Scientist: The surface our nanobody covers takes in the target's N-terminus and a patch of helices, strands and loops. The target is a BlaI/MecI/CopY family transcriptional regulator from Eubacteriales Family XIII. Incertae Sedis.

The target sequence is: MKHLPAAQLEVMLAVWEADEPITRNEIQRKLPDSQWKITTLNTLLNRLTQNGFLNFGHRGKEYVYSPLVTKDEYVAFEGKSILKNLYDNSIKKFVASVCNSSDLTEQEISSLQTLLSKLKEGDTCD

The starting binder is: QVQLQESGGGLVQPGGSLRLSCAASGTGASLKNAGWYRQAPGKERELVATINSEDQKGYAESVEGRFTISRDNVKNTLYLQMNSLKPEDTAMYYCRDFLSDSWGQGTQVTVSS

Computed backbone of the complex, before any changes:
């Protein structure tokens, strides 16, 4: 699986937000920046399809797009890549970095403790 | 670490059928998100068919209705059933596992009278 450049990731975020296959025009309306030309979006959709991130099909005479890779699958890939490349495969370093840059709520800490307890007992998080 | 082996290519007359297979092996071989590509002489490699982890399938417009992608999760094998073959389907066919970004070596399909 490939790391998505920012523009391609924005398109995928718009597609993942939809609960059903969506048209190019629907994708364009979900994008936050009015600078998205149709030709640029067509190019990105073709790249995402060719790289195995998007399926496309038909709704009547219009093309519709749906994800080939789920958001959860991509997020898992990015998390592993970030840990490997920036944190030496250390979950501890990653958590420490997040703690140092933001305030964790007591609810977030409790959720993490529960998750860690499940892992210590041999349960999986995925 | 994932290794892909294509088979099932060959010479066939127009209108004929072939079934391609792609066996996956190695650590973490699953073919959960996988596809078939083809490359004709002098052309760029193009996506032909895709299948995701939820068994949703996609096809290039040029093969829709004639080709069927499928997967056997027990055998870790990807298939491409190719029916109503045309001379323009002549190409080297490759399987790809999207999660590992692994490619097979390819199998030649030749459609000629």
């Amino acid at each position: 699986m490939k790391h998505l450049p920012a523009a391609q990731l924005e398109v995928m975020l718009a597609v993942w937000e939809a609960d059903e296959p969506i048209t190019r025009n629907e994708i364009q309306r979900k994008l936050p920046d009015s600078q998205w030309k149709i030709t640029t979006l067509n190019t990105l959709l073709n790249r995402l399809t060719q790289n195995g991130f998007l399926n496309f099909g038909h709704r009547g005479k219009e093309y519709v797009y749906s994800p080939l890779v789920t958001k959860d699958e991509y997020v898992a890939f990015e998390g592993k890549s970030i840990l490997k490349n920036l944190y030496d495969n250390s979950i501890k370093k990653f958590v420490a970095s997040v703690c140092n840059s933001s305030d964790l709520t007591e609810q977030e800490i409790s959720s993490l403790q529960t998750l860690l307890s499940k892992l210590k007992e041999g349960d999986t998080c995925d | 670490q994932v290794q892909l082996q294509e088979s099932g290519g060959g010479l066939v007359q127009p209108g004929g059928s072939l079934r391609l297979s792609c066996a996956a092996s190695g650590t973490g071989a699953s073919l959960k998100n996988a596809g078939w590509y083809r490359q004709a002489p002098g052309k760029e490699r193009e996506l032909v068919a895709t299948i995701n982890s939820e068994d949703q399938k996609g096809y290039a417009e040029s093969v829709e209705g004639r080709f069927t992608i499928s997967r056997d999760n027990v055998k870790n094998t990807l298939y491409l059933q190719m029916n109503s073959l045309k001379p323009e389907d002549t190409a080297m066919y490759y399987c790809r596992d999207f999660l590992s970004d692994s490619w097979g070596q390819g199998t030649q399909v030749t459609v000629s009278s």

Colleague: All structures and outcomes here come from computation, not from experiment. Numbering runs sequentially along each chain and follows no antibody scheme. The binder uses all three CDR loops and some framework, and each variant is built on and compared with the best design so far.

Scientist: The binder's Ile51 grazes target Leu68, and its Ser53 hydrogen-bonds to target Glu73. Tell me whether the I51F, S53E variant gains or loses affinity.

Colleague: It loses predicted affinity, and no reliable pose emerges. The new glutamate may repel target Glu73, though I can't separate that from the added bulk of I51F.

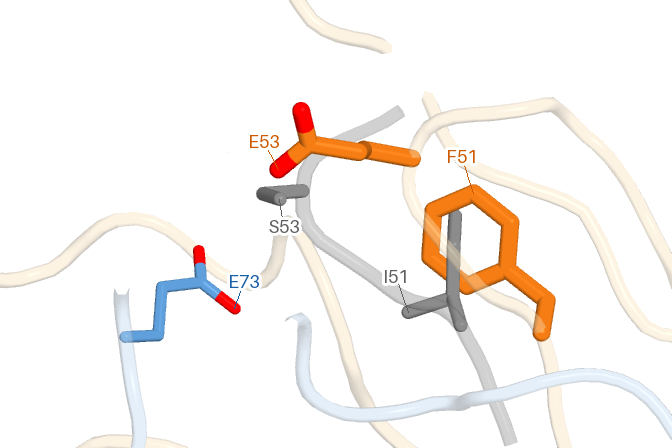
S53E and I51F near target Glu73, with old side chains gray, new ones orange and target residues blue. Throughout, dashed lines are the polar contacts of just the one model drawn; a bond that most other predictions lack is treated as absent in the text.

Scientist: Binder Asn33 hydrogen-bonds to target Glu73, while binder Thr50 hydrogen-bonds to target Asn55 and rests against Leu68. Would N33T with T50P strengthen the grip?

Colleague: Yes, predicted binding strengthens, and both edits carry forward. Those hydrogen bonds go, but binder Thr33 now meets target Leu68, and binder Pro50 lies against target Phe56 and Leu68. Covering this hydrophobic patch probably pays better than polar contacts that compete with water, although neither edit can take the credit alone.

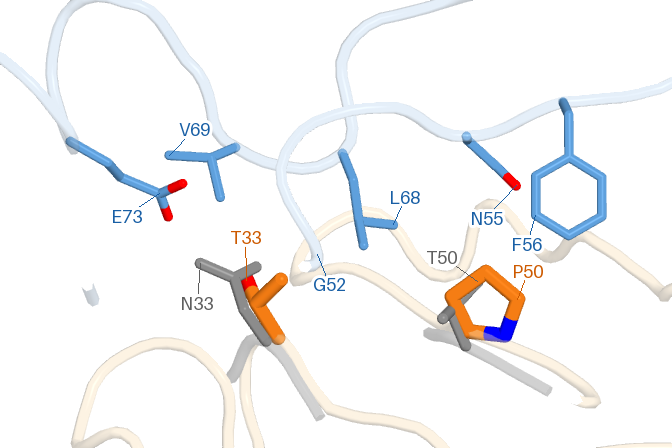
N33T and T50P with target Asn55, Phe56, Leu68 and Glu73.

Scientist: In that design, binder Ile51, Ser53 and Tyr59 only brush target Leu68, Glu73 and Phe56, respectively. With I51L, S53M and Y59K, is binding tightened or loosened?

Colleague: Greatly loosened, by the look of the prediction, which can't place the binder with confidence. Such light contacts don't explain so large a loss.

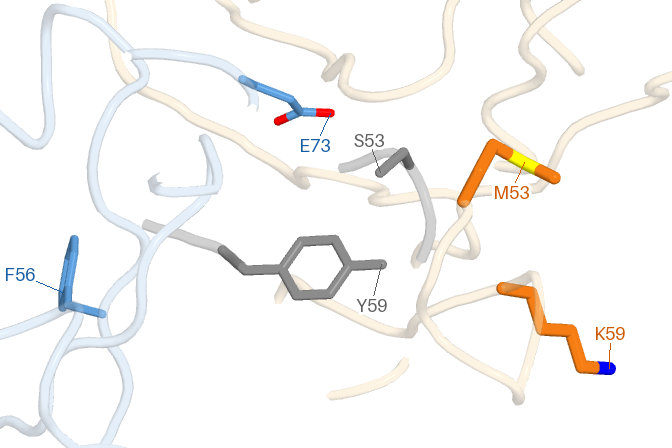
S53M and Y59K with target Phe56 and Glu73.

Scientist: Binder Pro50 covers target Phe56 and Leu68, and binder Gly58 hydrogen-bonds through its backbone to target Asn55. What's the verdict on P50S with G58F?

Colleague: Unfavourable, with much weaker predicted binding and no dependable pose. Serine offers less nonpolar surface than proline, and phenylalanine may not fit where glycine approaches the target's strand.

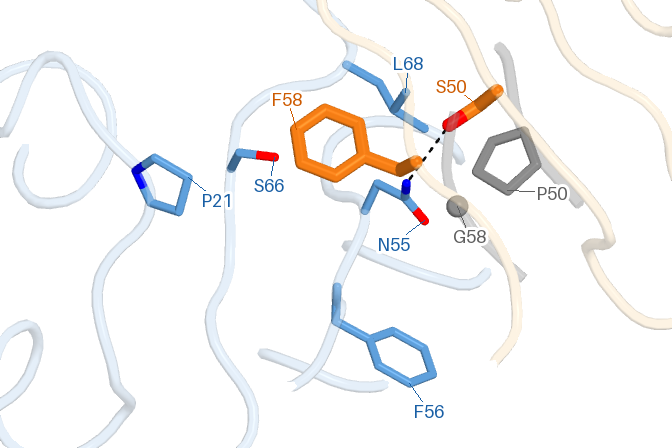
P50S and G58F with target Asn55, Phe56 and Leu68.

Scientist: P50G and G58E change those same positions. F98W changes binder Phe98, which lies against target Gly52 and Leu68 and pairs backbones with target Met1. Does the combined variant gain or lose affinity?

Colleague: It loses a great deal of predicted affinity, and its placement is uncertain. Removing the proline ring could uncover the hydrophobic patch, while either larger side chain could crowd the interface.

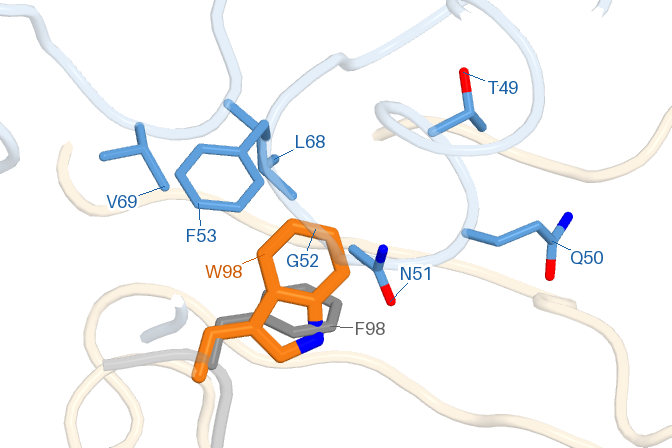
F98W, laid onto the earlier design's pose, with target Asn51, Gly52 and Leu68.

Scientist: Binder Thr33 rests on target Leu68, and binder Ser53 grazes target Glu73. Binder Arg96 hydrogen-bonds to the backbone of target Gln50, but sits near another positive charge, target Lys2. Would T33G, S53N and R96P strengthen the grip?

Colleague: No, the modelled grip is far weaker, with no convincing pose. Any relief from charge repulsion seems outweighed: glycine has no side chain to cover target Leu68, and proline can't donate arginine's hydrogen bond.

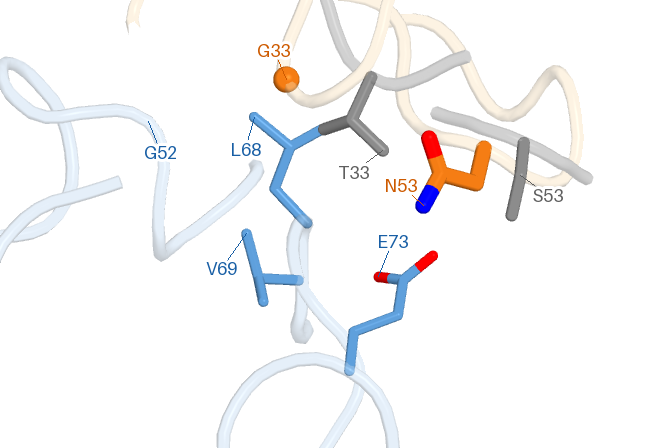
T33G and S53N, laid onto the earlier design's pose, with target Leu68 and Glu73.

Scientist: Binder Lys57 and Gly58 both make backbone hydrogen bonds to target Asn55. With K57S and G58F, is binding tightened or loosened?

Colleague: Sharply loosened in the prediction, and the pose is unresolved. Binder Pro50 is intact this time, so disturbing the stretch beside target Asn55 appears to be enough.

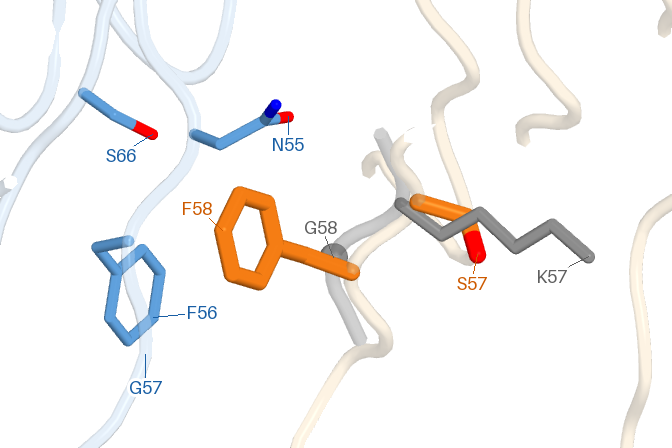
G58F and K57S with target Asn55, Phe56, Gly57 and Ser66.

Scientist: Binder Pro50 and Phe98 share target Leu68, and also touch target Phe56 and Gly52, respectively. What's the verdict on P50V with F98Q?

Colleague: Unfavourable, with weaker computed binding. Binder Val50 keeps target Leu68 but loses Phe56. Binder Gln98 keeps the backbone pairing with target Met1, hydrogen-bonds to the backbone of target Asn51, and touches Val69 instead of Gly52 and Leu68. Binder Arg96 also bonds to that backbone and escapes target Lys2, which binder Asp101 now touches. These gains apparently don't repay the lost hydrophobic cover.

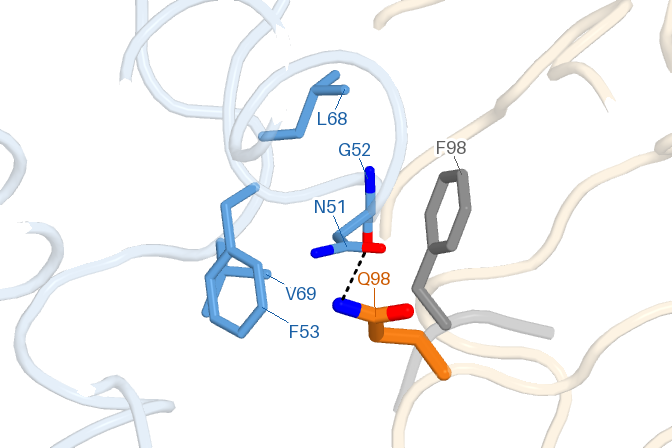
F98Q with target Asn51, Gly52, Leu68 and Val69.

Scientist: Binder Arg96 bonds to target Gln50, binder Phe98 covers target Gly52 and Leu68, and binder Asp101 skims target Met1 and Lys2. Tell me whether the R96N, F98N, D101H variant gains or loses affinity.

Colleague: It's predicted to lose heavily, and has no trustworthy pose. Asparagine is probably too short to replace the arginine and too polar to replace the aromatic ring.

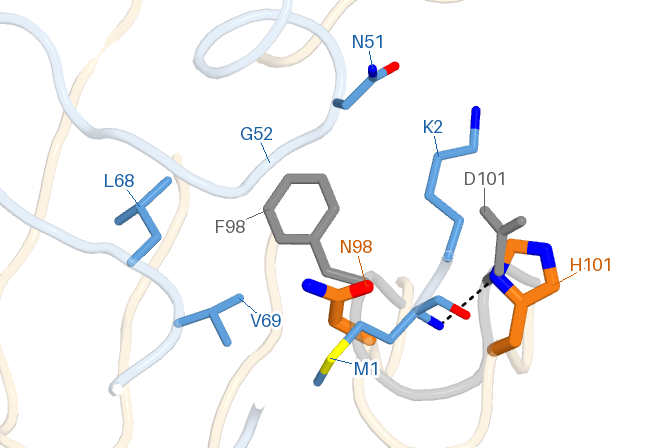
F98N and D101H with target Met1, Lys2, Gly52 and Leu68.

Scientist: Binder Tyr59 brushes target Phe56, binder Arg96 holds the backbone of target Gln50, and binder Leu99 pairs backbones with target Met1. Would Y59N, R96G and L99F strengthen the grip?

Colleague: No, the predicted grip weakens greatly, and the pose shifts. Binder Phe99 lies against target Lys2, Glu73, Tyr74 and Phe77, but binder Asn59 and Gly96 find no lasting contact. New hydrogen bonds reach target Glu73 and the Leu68 backbone, while binder Thr33, Tyr37 and Leu47 lose their contacts with target Leu68, Gln50 and Thr49, respectively. The new contacts seem a poor exchange for the original seating.

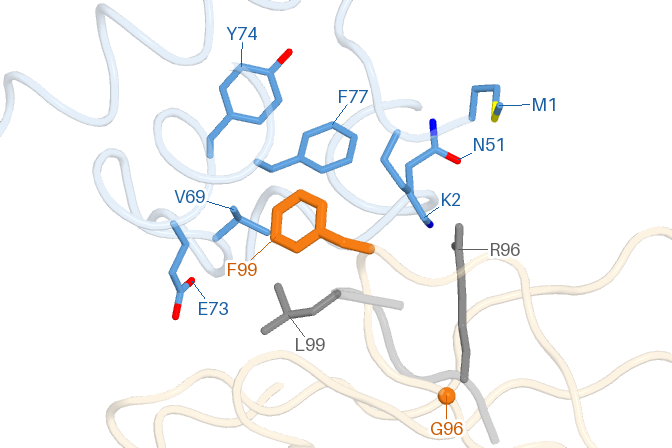
L99F and R96G with target Met1, Lys2, Glu73, Tyr74 and Phe77.

Scientist: Binder Thr33 sits against target Leu68, while binder Gln56 hardly reaches target Asn55 and Pro67. With T33L and Q56F, is binding tightened or loosened?

Colleague: Much loosened, going by the model. Binder Phe56 settles against target Asn55, and binder Leu47 against target Gln50. However, binder Leu33 only grazes target Leu68 and Val69, and binder Phe98 loses target Leu68. A larger hydrophobic side chain may simply fit this spot less well.

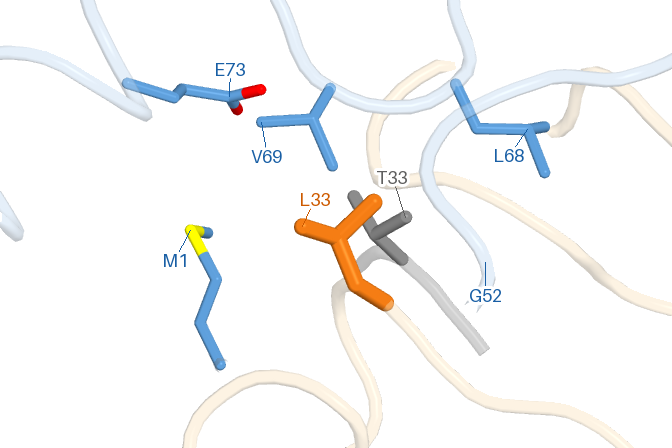
T33L with target Leu68, Val69 and Glu73.

Scientist: Binder Gly58 and Arg96 hydrogen-bond to target Asn55 and Gln50, respectively. What's the verdict on G58K with R96Q?

Colleague: Unfavourable, with weaker predicted binding in a different pose. Binder Lys58 hydrogen-bonds to target Asn46 and lies along Phe56, Tyr63 and Tyr65, while binder Gln96 touches and hydrogen-bonds to target Gln50. Perhaps the lysine finds room only when the binder sits differently.

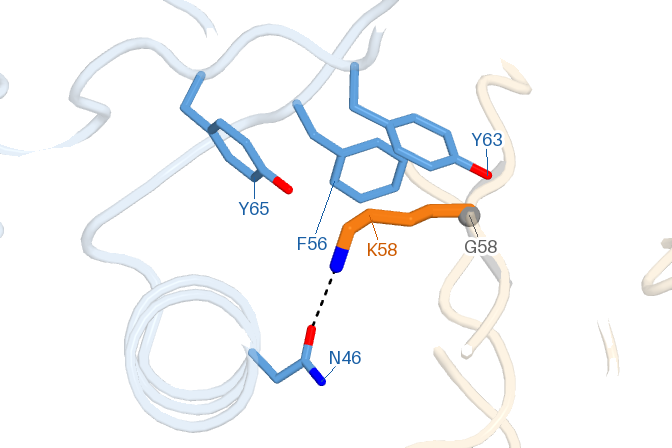
G58K, with the old binder laid onto the new pose, beside target Asn46, Phe56, Tyr63 and Tyr65.

Scientist: Binder Thr33 and Phe98 both touch target Leu68, and the backbone of binder Lys57 bonds to target Asn55. Tell me whether the T33P, K57P, F98Y variant gains or loses affinity.

Colleague: It gains predicted affinity and becomes the best design so far, so all three edits carry forward. Binder Pro33 keeps target Leu68, and binder Tyr98 keeps target Met1, Gly52 and Leu68. Binder Pro57 only skims target Asn55 and Phe56, but binder Gln56 gains a backbone hydrogen bond to that asparagine, and binder Leu99 now meets target Val69. The prolines may stiffen the loops in a suitable shape, though no edit is isolated.

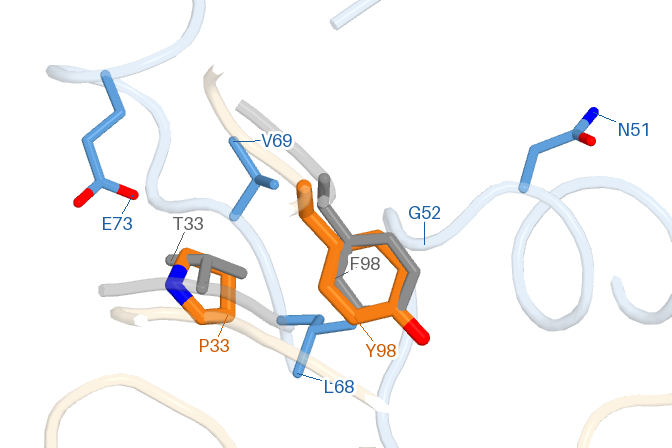
F98Y and T33P with target Gly52, Leu68, Val69 and Glu73.

Scientist: Now binder Pro50 and Tyr98 cover target Phe56, Leu68 and Gly52 between them, and binder Gly58 still bonds to target Asn55. Would P50E, G58T and Y98N strengthen the grip?

Colleague: No, it's expected to be far weaker, and no clear pose appears. Putting charged and polar groups against a hydrophobic patch likely strips them of water without offering partners in return.

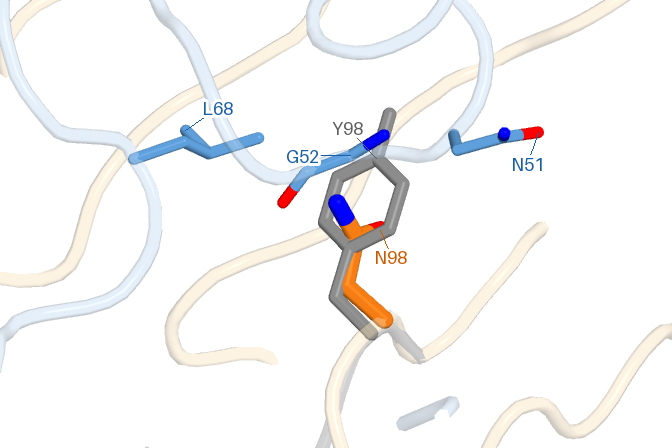
Y98N, laid onto the earlier design's pose, with target Asn51, Gly52 and Leu68.

Scientist: Binder Pro57 and Tyr59 lightly touch the target's strand around Phe56, and binder Arg96 bonds to the backbone of target Gln50. With P57I, Y59I and R96S, is binding tightened or loosened?

Colleague: Severely loosened, the prediction suggests, with the binder's position in doubt. Serine probably can't reach as far as arginine, and losing the proline may relax the loop.

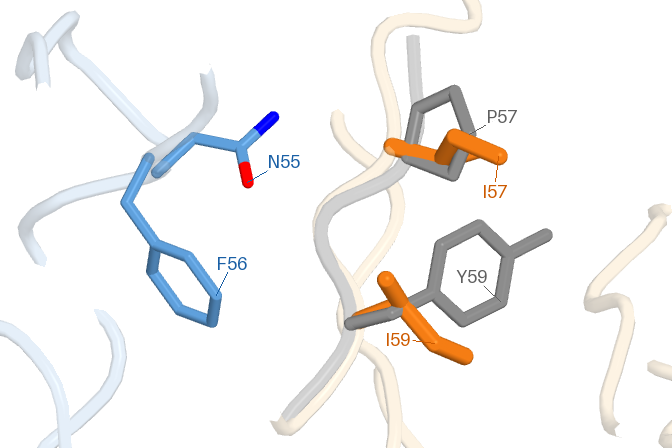
P57I and Y59I, laid onto the earlier design's pose, with target Asn55 and Phe56.

Scientist: Binder Pro33 rests on target Leu68, and binder Pro57 skims target Asn55 and Phe56. Binder Leu99 pairs with target Met1 and touches Val69 and Glu73. What's the verdict on P33L, P57Y and L99F?

Colleague: Very unfavourable, with far weaker computed binding and no reliable pose. All three edits add bulk and two remove prolines, so crowding and looser loops are both plausible.

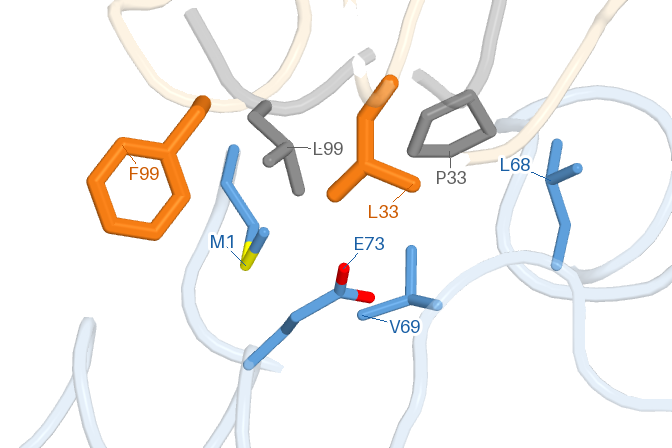
L99F and P33L with target Met1, Leu68, Val69 and Glu73.

Scientist: Binder Pro57 grazes target Asn55, to which binder Gly58 makes its backbone bond. Does the P57L, G58V variant gain or lose affinity?

Colleague: It loses much of its predicted affinity and can't be placed confidently. Branched valine may lack the room or the backbone freedom that glycine has, though P57L could contribute too.

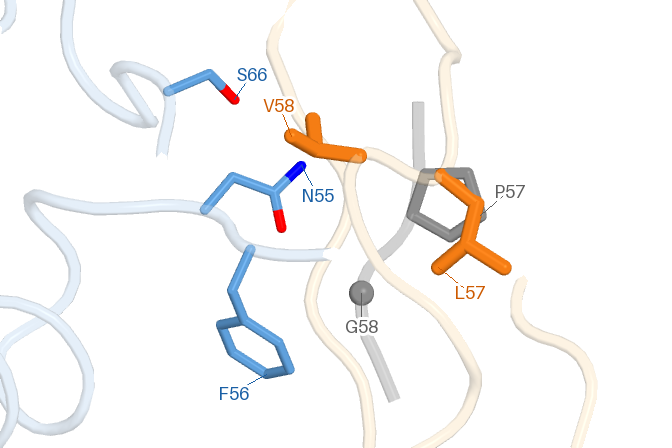
G58V and P57L, laid onto the earlier design's pose, with target Asn55, Phe56 and Ser66.

Scientist: Binder Pro50 covers target Phe56 and Leu68, binder Gly58 bonds to target Asn55, and binder Tyr59 brushes target Phe56. Would P50Q, G58I and Y59A strengthen the grip?

Colleague: No, the modelled grip weakens drastically, leaving no credible pose. These edits may disturb both the hydrophobic cover and the close approach to the target's strand.

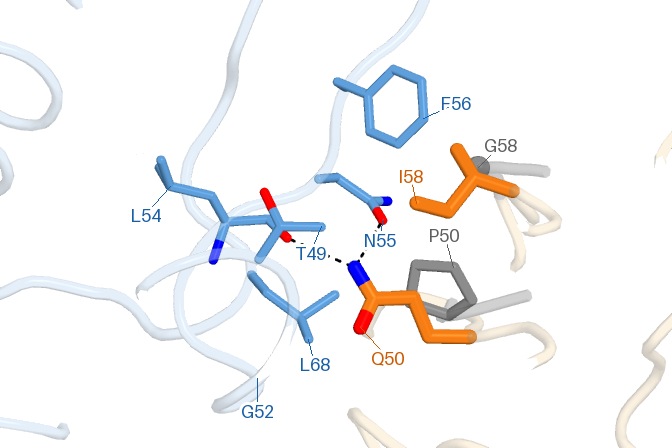
P50Q and G58I with target Asn55, Phe56 and Leu68.

Scientist: Binder Pro33 touches target Leu68, and binder Gly58 holds target Asn55. With P33F and G58M, is binding tightened or loosened?

Colleague: Greatly loosened, by the look of the model, and the pose is uncertain. Both replacements are hydrophobic, but probably too large for these positions.

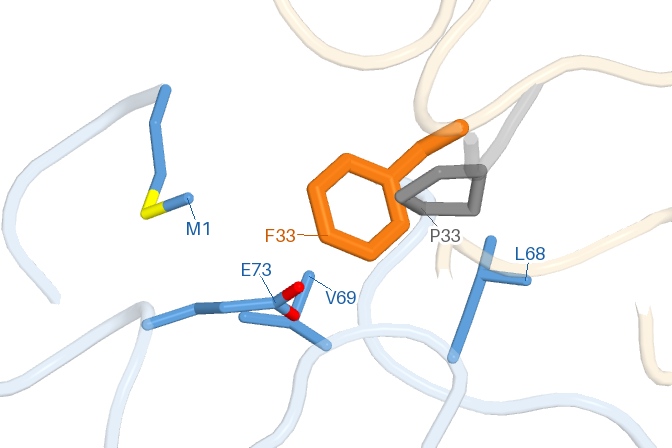
P33F with target Met1, Leu68, Val69 and Glu73.

Scientist: Which design comes out best overall?

Colleague: The one carrying N33P, T50P, K57P and F98Y relative to the start. Its predicted binding is far better than the starting binder's, and its interface is modelled with confidence.

Its sequence is: QVQLQESGGGLVQPGGSLRLSCAASGTGASLKPAGWYRQAPGKERELVAPINSEDQPGYAESVEGRFTISRDNVKNTLYLQMNSLKPEDTAMYYCRDYLSDSWGQGTQVTVSS

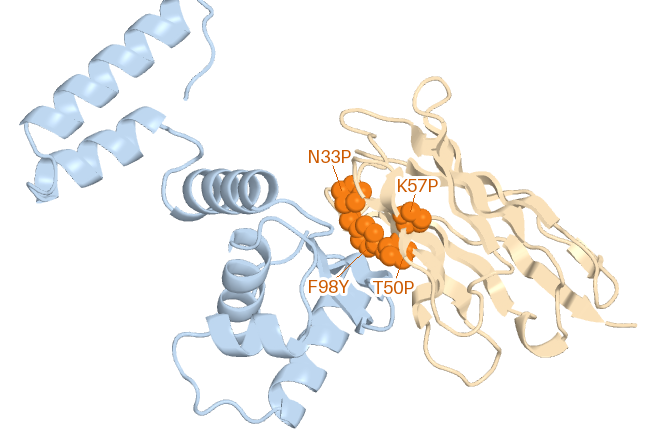
The whole final complex, with the target pale blue, the binder pale orange and the side chains that differ from the start as orange spheres.

Scientist: So what does this target want from a binder?

Colleague: The predictions favour snug hydrophobic cover of target Leu68 and nearby Phe56 and Gly52. The binder supplies it with compact prolines at 33 and 50 and an aromatic ring at 98, either tyrosine or phenylalanine.

Around that patch, they favour hydrogen bonds involving backbone. Binder Tyr98 and Leu99 pair with target Met1, and that leucine also touches target Val69 and Glu73. Binder Gln56 and Gly58, on either side of Pro57, hold target Asn55. Binder Tyr37, Leu47 and Arg96 bond to target Gln50, with Leu47 also lying against target Thr49 and Phe56, so the framework is part of the interface.

As for what to avoid in the binder, predicted binding falls in every variant that replaces Gly58, Arg96, Ser53 or Tyr59. It also falls with leucine or phenylalanine at 33, a polar replacement for Pro50, an amide side chain at 98, or phenylalanine at 99. These edits always come with others, so each preference is an inference. Taken together, the predictions favour keeping the close fit around target Leu68 over adding bulk or extra polar contacts.